Mutating a nanobody against an RHS repeat protein

The target, an RHS repeat domain-containing protein from Enterobacteriaceae, had the sequence ELRREYDELGRLIQETAPDGDITRYRYDNPHSDLPCATEDATDSRKTMTWSRYGQLLSFTDCSGYVTRYDHDRFGQMTAVHREEG

The starting binder, a 124-residue nanobody, had the sequence QVQLQESGGGLVQAGGSLRLSCAASEHLSSIIATGWFRQAPGKEREFVAAILLIIGPTYYADSVKGRFTISRDNAKRTQYLQMSSLKPEDTAVYYCAAARPARTVRRLEPYDYWGQGTQVTVSS

Modelled complex:
Amino acid sequence: ELRREYDELGRLIQETAPDGDITRYRYDNPHSDLPCATEDATDSRKTMTWSRYGQLLSFTDCSGYVTRYDHDRFGQMTAVHREEG
Amino acid sequence: QVQLQESGGGLVQAGGSLRLSCAASEHLSSIIATGWFRQAPGKEREFVAAILLIIGPTYYADSVKGRFTISRDNAKRTQYLQMSSLKPEDTAVYYCAAARPARTVRRLEPYDYWGQGTQVTVSS
């Protein structure tokens, strides 16, 4: 049974799949629809940051490895920088 | 030049279901989200649903929450709107759209790519 929960701004904060898998979404900017983190049922967390124009700048996986993204002035991605610990 | 193509519209009785499809005729660069909007005669085009491509959350207008589901097949560059429990109030031309990077995906402004629209008519 699919279930969805939303915050007062109408943004998805939790989705429960029919098999019981849970994904949570967190937001740190009330003026943005873009999430800053996702979490699964075990509280494993992935985080991301966005430019003021909505371009993905960084992604940090559950193990803490960071990927950074460069963009040109037209918004096209020009580089991907992976960091390994 | 047409970059998005809708299909699946038609006439359906209230309580029925329809599935709309939207395929890109070519690759669309630098999009962050895809979505659906609708416009009834004499009314403004309004937001229906959107899906964020990289992270995955979906968004719905309050009037369709629980009845409509947006999904996407990235391999086919095709998005779908599954409409269930349809009401006469859902009668409109439905447009698929794709958004450039923006902080909001539930408003018209970031959507630069549009289909020509498909009519959905729900009879009582």
């Amino acid at each position: 049974e699919l279930r969805r929960e939303y915050d007062e701004l109408g943004r998805l904060i939790q989705e429960t799949a029919p098999d019981g898998d849970i994904t949570r979404y967190r937001y740190d900017n009330p003026h943005s629809d873009l999430p800053c983190a996702t979490e699964d049922a075990t509280d494993s967390r992935k985080t991301m940051t966005w430019s003021r124009y909505g371009q993905l700048l960084s992604f940090t996986d559950c193990s803490g490895y960071v990927t950074r993204y460069d963009h040109d002035r037209f918004g096209q991605m020009t580089a991907v920088h992976r960091e390994e610990g | 030049q047409v970059q998005l193509q809708e299909s699946g519209g038609g006439l359906v009785q209230a309580g029925g279901s329809l599935r709309l499809s939207c395929a890109a005729s070519e690759h669309l660069s630098s999009i962050i989200a895809t979505g659906w909007f609708r416009q009834a005669p004499g009314k403004e085009r309004e937001f229906v649903a959107a899906i964020l491509l990289i992270i995955g959350p979906t968004y719905y207008a309050d009037s369709v929450k629980g009845r409509f589901t947006i999904s996407r097949d990235n391999a086919k560059r095709t998005q779908y709107l599954q409409m269930s429990s349809l009401k006469p109030e859902d009668t409109a031309v439905y447009y698929c759209a794709a958004a450039r990077p923006a902080r909001t995906v539930r408003r018209l402004e970031p959507y630069d790519y549009w289909g020509q629209g498909t009519q959905v008519t729900v009879s009582s």

The site centred on target loop residues S32 to P35 and the nearby strands. The nanobody's CDR1 and CDR2 lay against a hydrophobic patch formed by target L12, Y25, L34, P35, M48, W50 and L56. CDR3 hydrogen-bonded to target S32, D33, R52 and Y53, and its R106 formed a salt bridge with target D33. Numbering is sequential along each chain, and residues belong to the binder unless marked as the target's.

All structures and effects on binding are estimates from a prediction model, not measurements. Each mutant was made from, and compared with, the best design so far, called the parent.

The first mutant, A102G with P110E in CDR3, was predicted to associate with the target less readily than the parent. G102 kept the backbone hydrogen bond to target Y53, and position 110 had no steady contact in either form. However, T104 lost its hydrogen bond to target D33. Glycine may have loosened the loop, though the mutations were not tested separately.

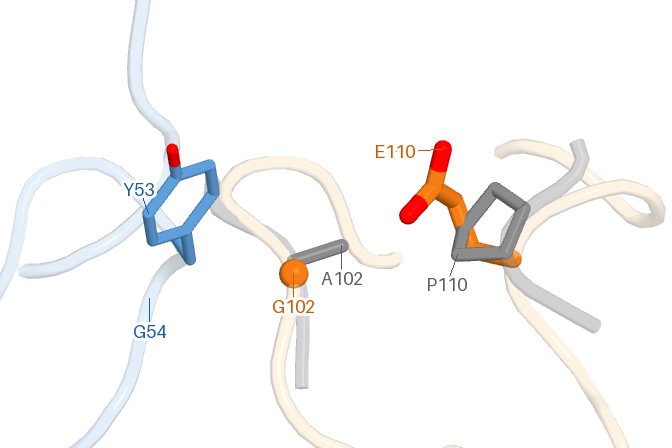
A102G and P110E with target Y53 and G54, showing old side chains in gray, new ones in orange and target residues in blue. Throughout, dashed lines are the polar contacts of just the one model drawn; the text follows the consensus of the predictions, so the two can differ.

L52E in CDR2, with V105I in CDR3, made for a far worse predicted binder. In the parent, L52 rested on target L34 and P35, and V105 on target D33. The mutant could not be placed reliably on the target. Burying a carboxylate against nonpolar side chains is costly, making L52E the likelier cause.

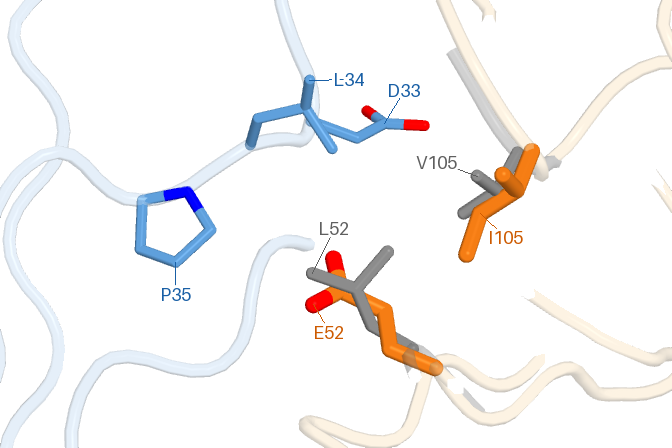
L52E and V105I, overlaid on the parent's pose, with target D33, L34 and P35.

With P57L in CDR2 and P110E, the modelled interaction was greatly reinforced, and this mutant became the parent. Leucine met the same target residues as proline: L12, Y25 and P35. Nearby, I54 gained target W50 and F59 while I55 left W50, and S30 formed a hydrogen bond to the backbone of target M77. E110 again had no steady contact, so a better hydrophobic fit at 57 was the plausible explanation, although P57L was never tested alone.

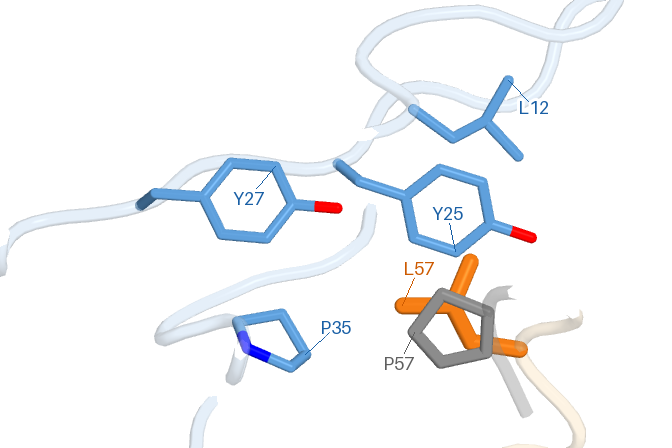
P57L with target L12, Y25, Y27 and P35.

Under G56D in CDR2, the predicted interaction was essentially unaffected. Neither glycine nor aspartate made lasting contact with the target, so the charge presumably stayed in solvent. The parent was retained.

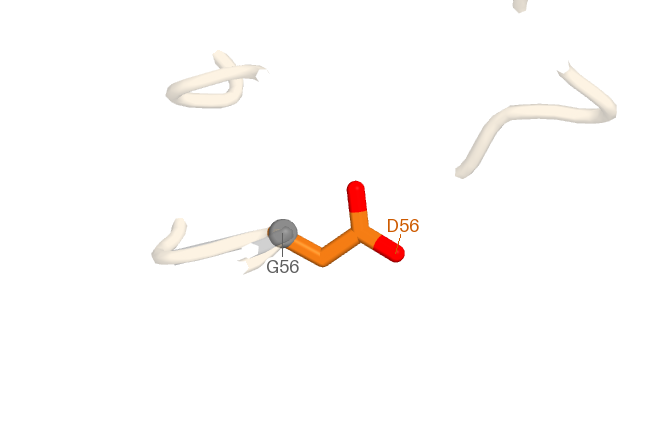
G56D, with no target residue near enough to draw.

Relative to the parent, Y59F in CDR2 with A102S made the computed interaction weaker. F59 still lay against target D33 but, lacking a hydroxyl, could not hydrogen-bond to its backbone. S102 preserved the backbone bond to target Y53. The missing hydroxyl was a reasonable suspect, though S30 also lost its bond to target M77.

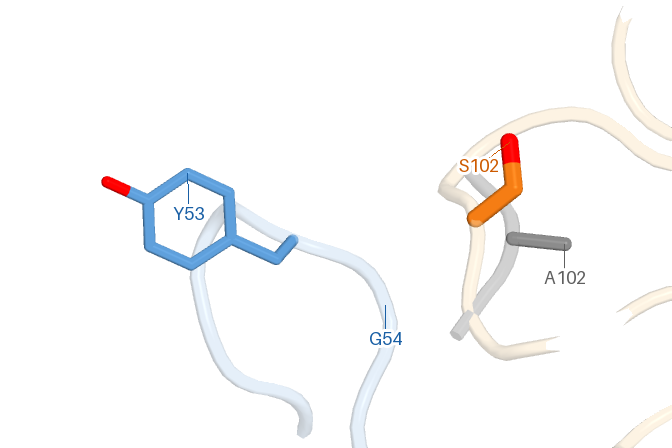
A102S with target Y53 and G54.

The mutant combining L52F with R103A in CDR3 was predicted to associate much less readily. The parent's L52 touched target L34, P35 and W50, whereas phenylalanine touched target D33 and L34, suggesting that the ring did not fit leucine's space. A103 kept the backbone bond to target D33 but lost the bond to target S32 and the packing against target R52 and Y53. Either mutation could have been responsible.

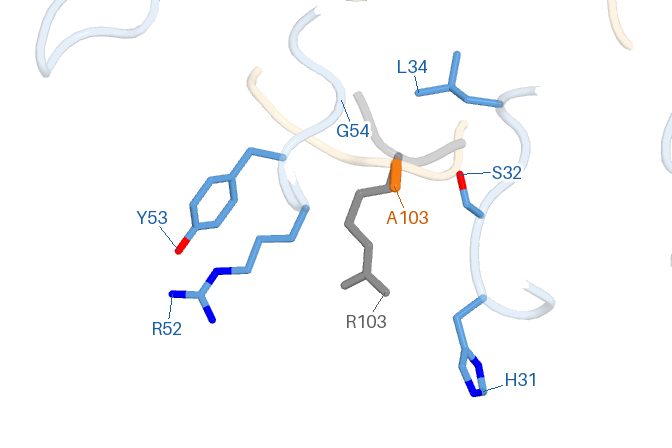
R103A with target S32, L34, R52 and Y53.

S29D in CDR1 left predicted binding about the same and was not kept. Serine only grazed target Q76 and M77, and aspartate only grazed M77. At this edge of the site there was apparently little to gain or lose.

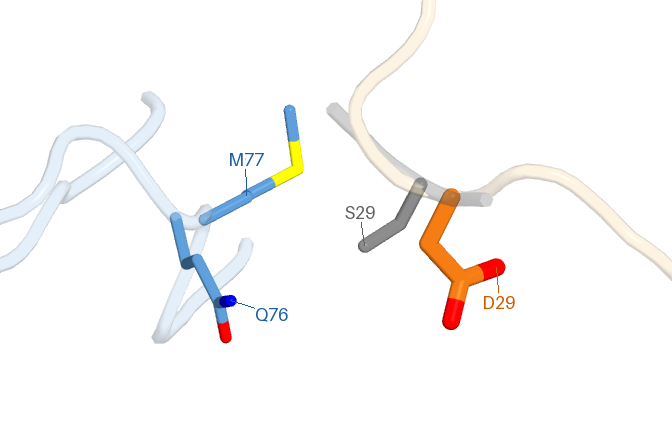
S29D with target Q76 and M77.

With I32V in CDR1 and Y59H, the modelled interaction was severely undermined. The shorter valine still reached target W50 but no longer target L34. Histidine retained both the packing on target D33 and the bond to its backbone. Smaller side chains may have filled the interface less well, but these modest contact changes did not account for so large a decline.

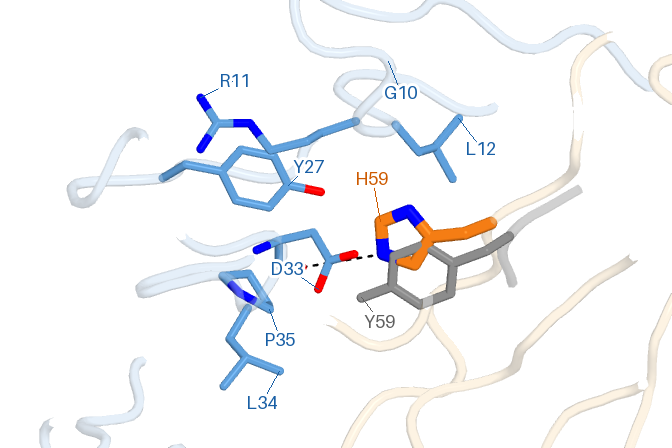
Y59H with target Y27, D33, L34 and P35.

Under S30G in CDR1 with L52Y, interaction was predicted to be strongly disfavoured. Glycine lost the hydrogen bond to target M77 and merely brushed target G75. Tyrosine, like phenylalanine before it, exchanged target P35 and W50 for D33, and both I32 and I54 lost target W50. The repeated pattern suggested that a ring at 52 disturbed the surrounding packing, although S30G may have contributed.

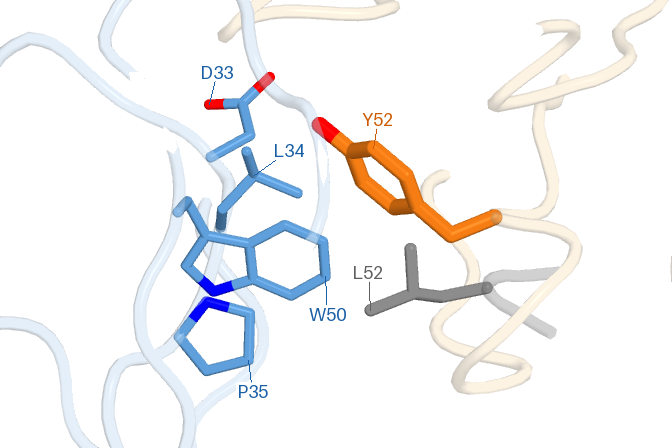
L52Y with target D33, L34, P35 and W50.

Relative to the parent, L57R made the computed interaction far weaker. Arginine still lay against target L12, Y25 and P35 and even added a hydrogen bond to target Y27, while the bond from S30 to target M77 disappeared. This single mutation showed that position 57 mattered. The new bond probably could not repay the cost of placing a charge in a hydrophobic patch.

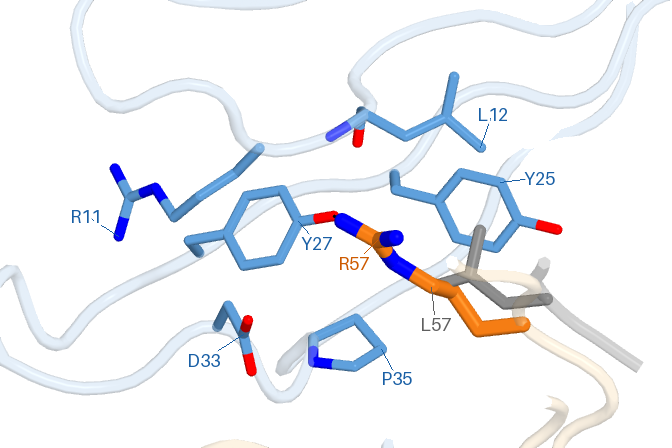
L57R with target L12, Y25, Y27 and P35.

The L52D, L57F mutant was predicted to associate far less readily. It replaced both leucines that flanked target P35, and no dependable binding pose emerged. Aspartate at 52 echoed the earlier glutamate, again putting an acid at a nonpolar surface, so phenylalanine at 57 could not be judged independently.

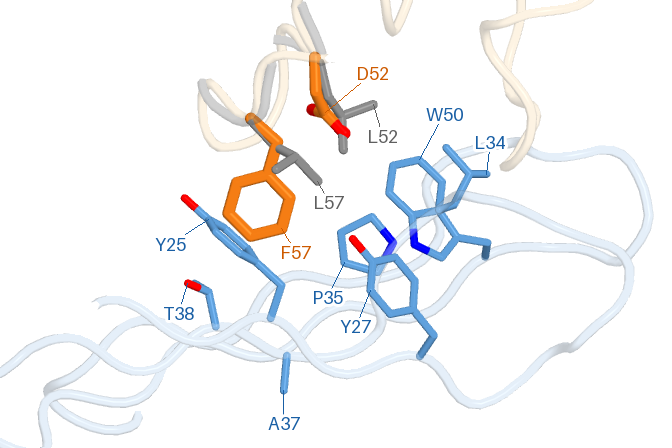
L52D and L57F, overlaid on the parent's pose, with target Y25, L34, P35 and W50.

L57I with Y59V also made for a much worse predicted binder, with no reliable pose. Valine could supply neither tyrosine's reach nor its hydrogen bond to target D33. Isoleucine is as hydrophobic as leucine but branches closer to the backbone, and may have fitted target L12, Y25 and P35 differently. Their effects could not be separated.

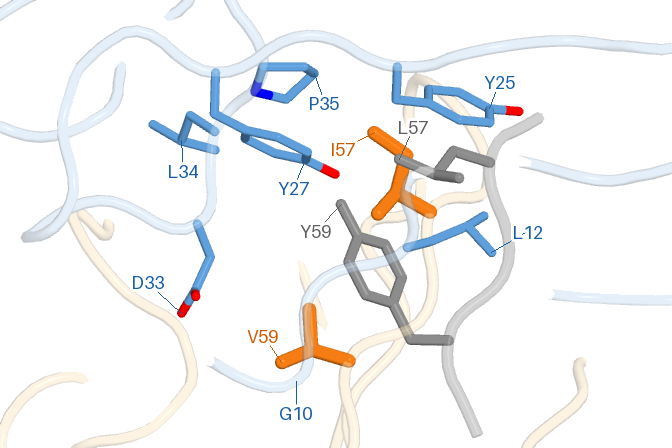
L57I and Y59V with target L12, Y25, D33 and P35.

Due to P101G in CDR3, the modelled interaction was reinforced, and this mutant became the parent, retaining P57L and P110E. Both proline and glycine only skimmed target Y53, G54 and Q55. V105 gained packing on target D33, while I54 lost target W50 and T104 lost target S32. These shifts offered no clear explanation, but removing proline's backbone restraint may have let CDR3 settle more comfortably.

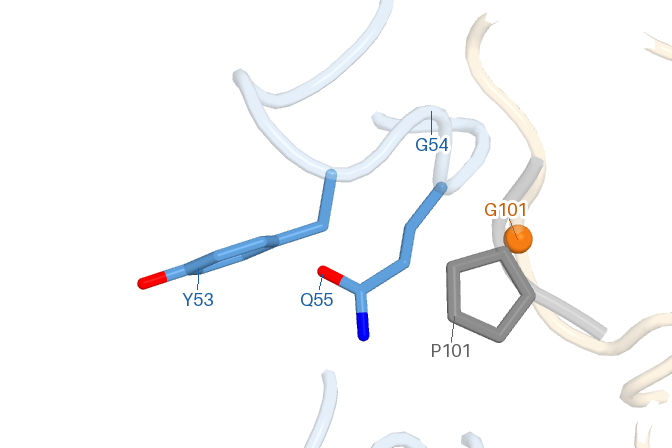
P101G with target Y53, G54 and Q55.

Under I32G with L57Q, the predicted interaction was strongly disfavoured. Removing the side chain at 32 abolished its contact with target W50. Glutamine kept target Y25 and P35 but lost target L12 and, like arginine, hydrogen-bonded to target Y27. Both mutations gave up hydrophobic surface, which the polar contact apparently did not replace.

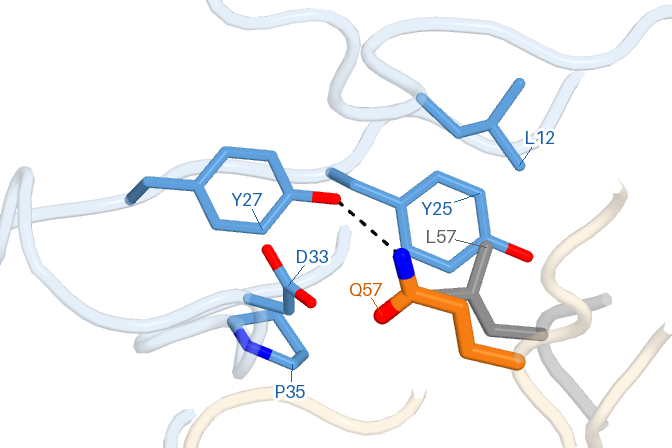
L57Q with target L12, Y25, Y27 and P35.

Relative to the parent, Y59W made the computed interaction weaker. Tryptophan stayed against target D33 but lost the hydrogen bond to its backbone, and L52 lost target L34. Since histidine had kept that bond in an unsuccessful double mutant, tyrosine's advantage probably involved its shape as well as its hydroxyl.

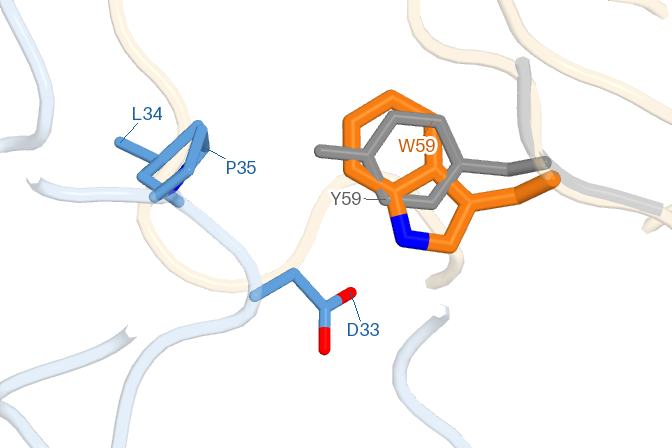
Y59W with target D33, L34 and P35.

The R103L mutant was predicted to associate about as readily as the parent, and was not kept. Leucine preserved the backbone bonds to target S32 and D33 and the packing on target R52 and Y53, and also touched target S32 and G54. Arginine's charge therefore seemed dispensable, with its backbone and aliphatic stem doing the work.

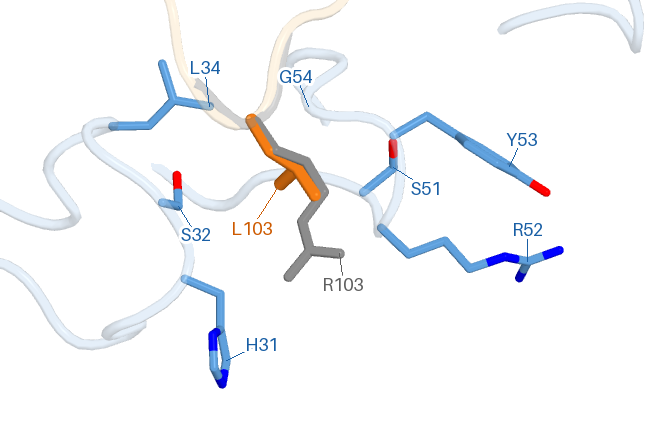
R103L with target S32, R52, Y53 and G54.

A33I in CDR1, with T104S in CDR3, made for an essentially unchanged predicted binder, and the parent stood. Position 33 had no steady target contact before or after. Serine touched target D33 more lightly than threonine had, and R103 traded its bond to target S32 for one to target R52, changes that may have been minor or offsetting.

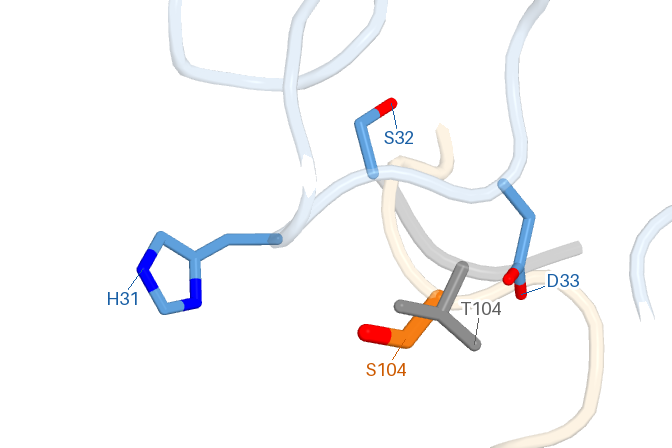
T104S with target H31, S32 and D33.

The best design carried P57L, P101G and P110E. It had a confidently modelled interface and was predicted to bind far better than the starting nanobody. Its sequence was QVQLQESGGGLVQAGGSLRLSCAASEHLSSIIATGWFRQAPGKEREFVAAILLIIGLTYYADSVKGRFTISRDNAKRTQYLQMSSLKPEDTAVYYCAAARGARTVRRLEEYDYWGQGTQVTVSS

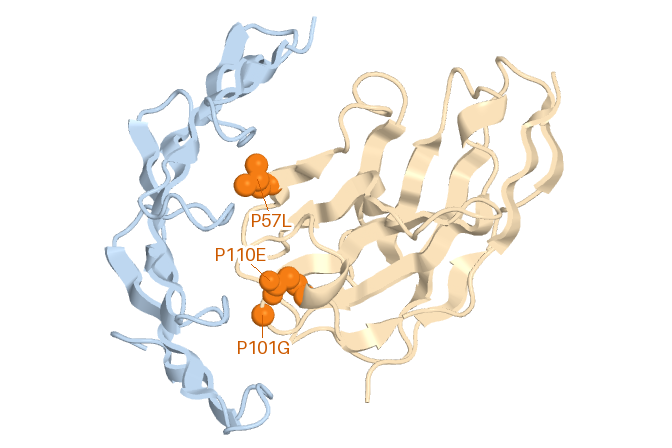
The final complex, with the target in pale blue, the binder in pale orange and side chains differing from the start as orange spheres.

For this target, the predictions favoured well-fitted aliphatic side chains over the hydrophobic patch: L57 against target L12, Y25 and P35, L52 against target L34, P35 and W50, and I32 against target W50, supported by I54 and I55. They disfavoured arginine at 57, despite its added hydrogen bond. Glutamine at 57, acids or rings at 52 and smaller residues at 32 also fared badly, though only in double mutants.

Target D33 was the polar anchor, held by Y59, the CDR3 backbone at 103, 105 and 106, and the R106 salt bridge. The predictions favoured keeping tyrosine at 59 and using glycine rather than proline at 101, while 103 accepted either arginine or leucine. Positions 29, 33, 56 and 104 tolerated the substitutions tried but offered no predicted gain.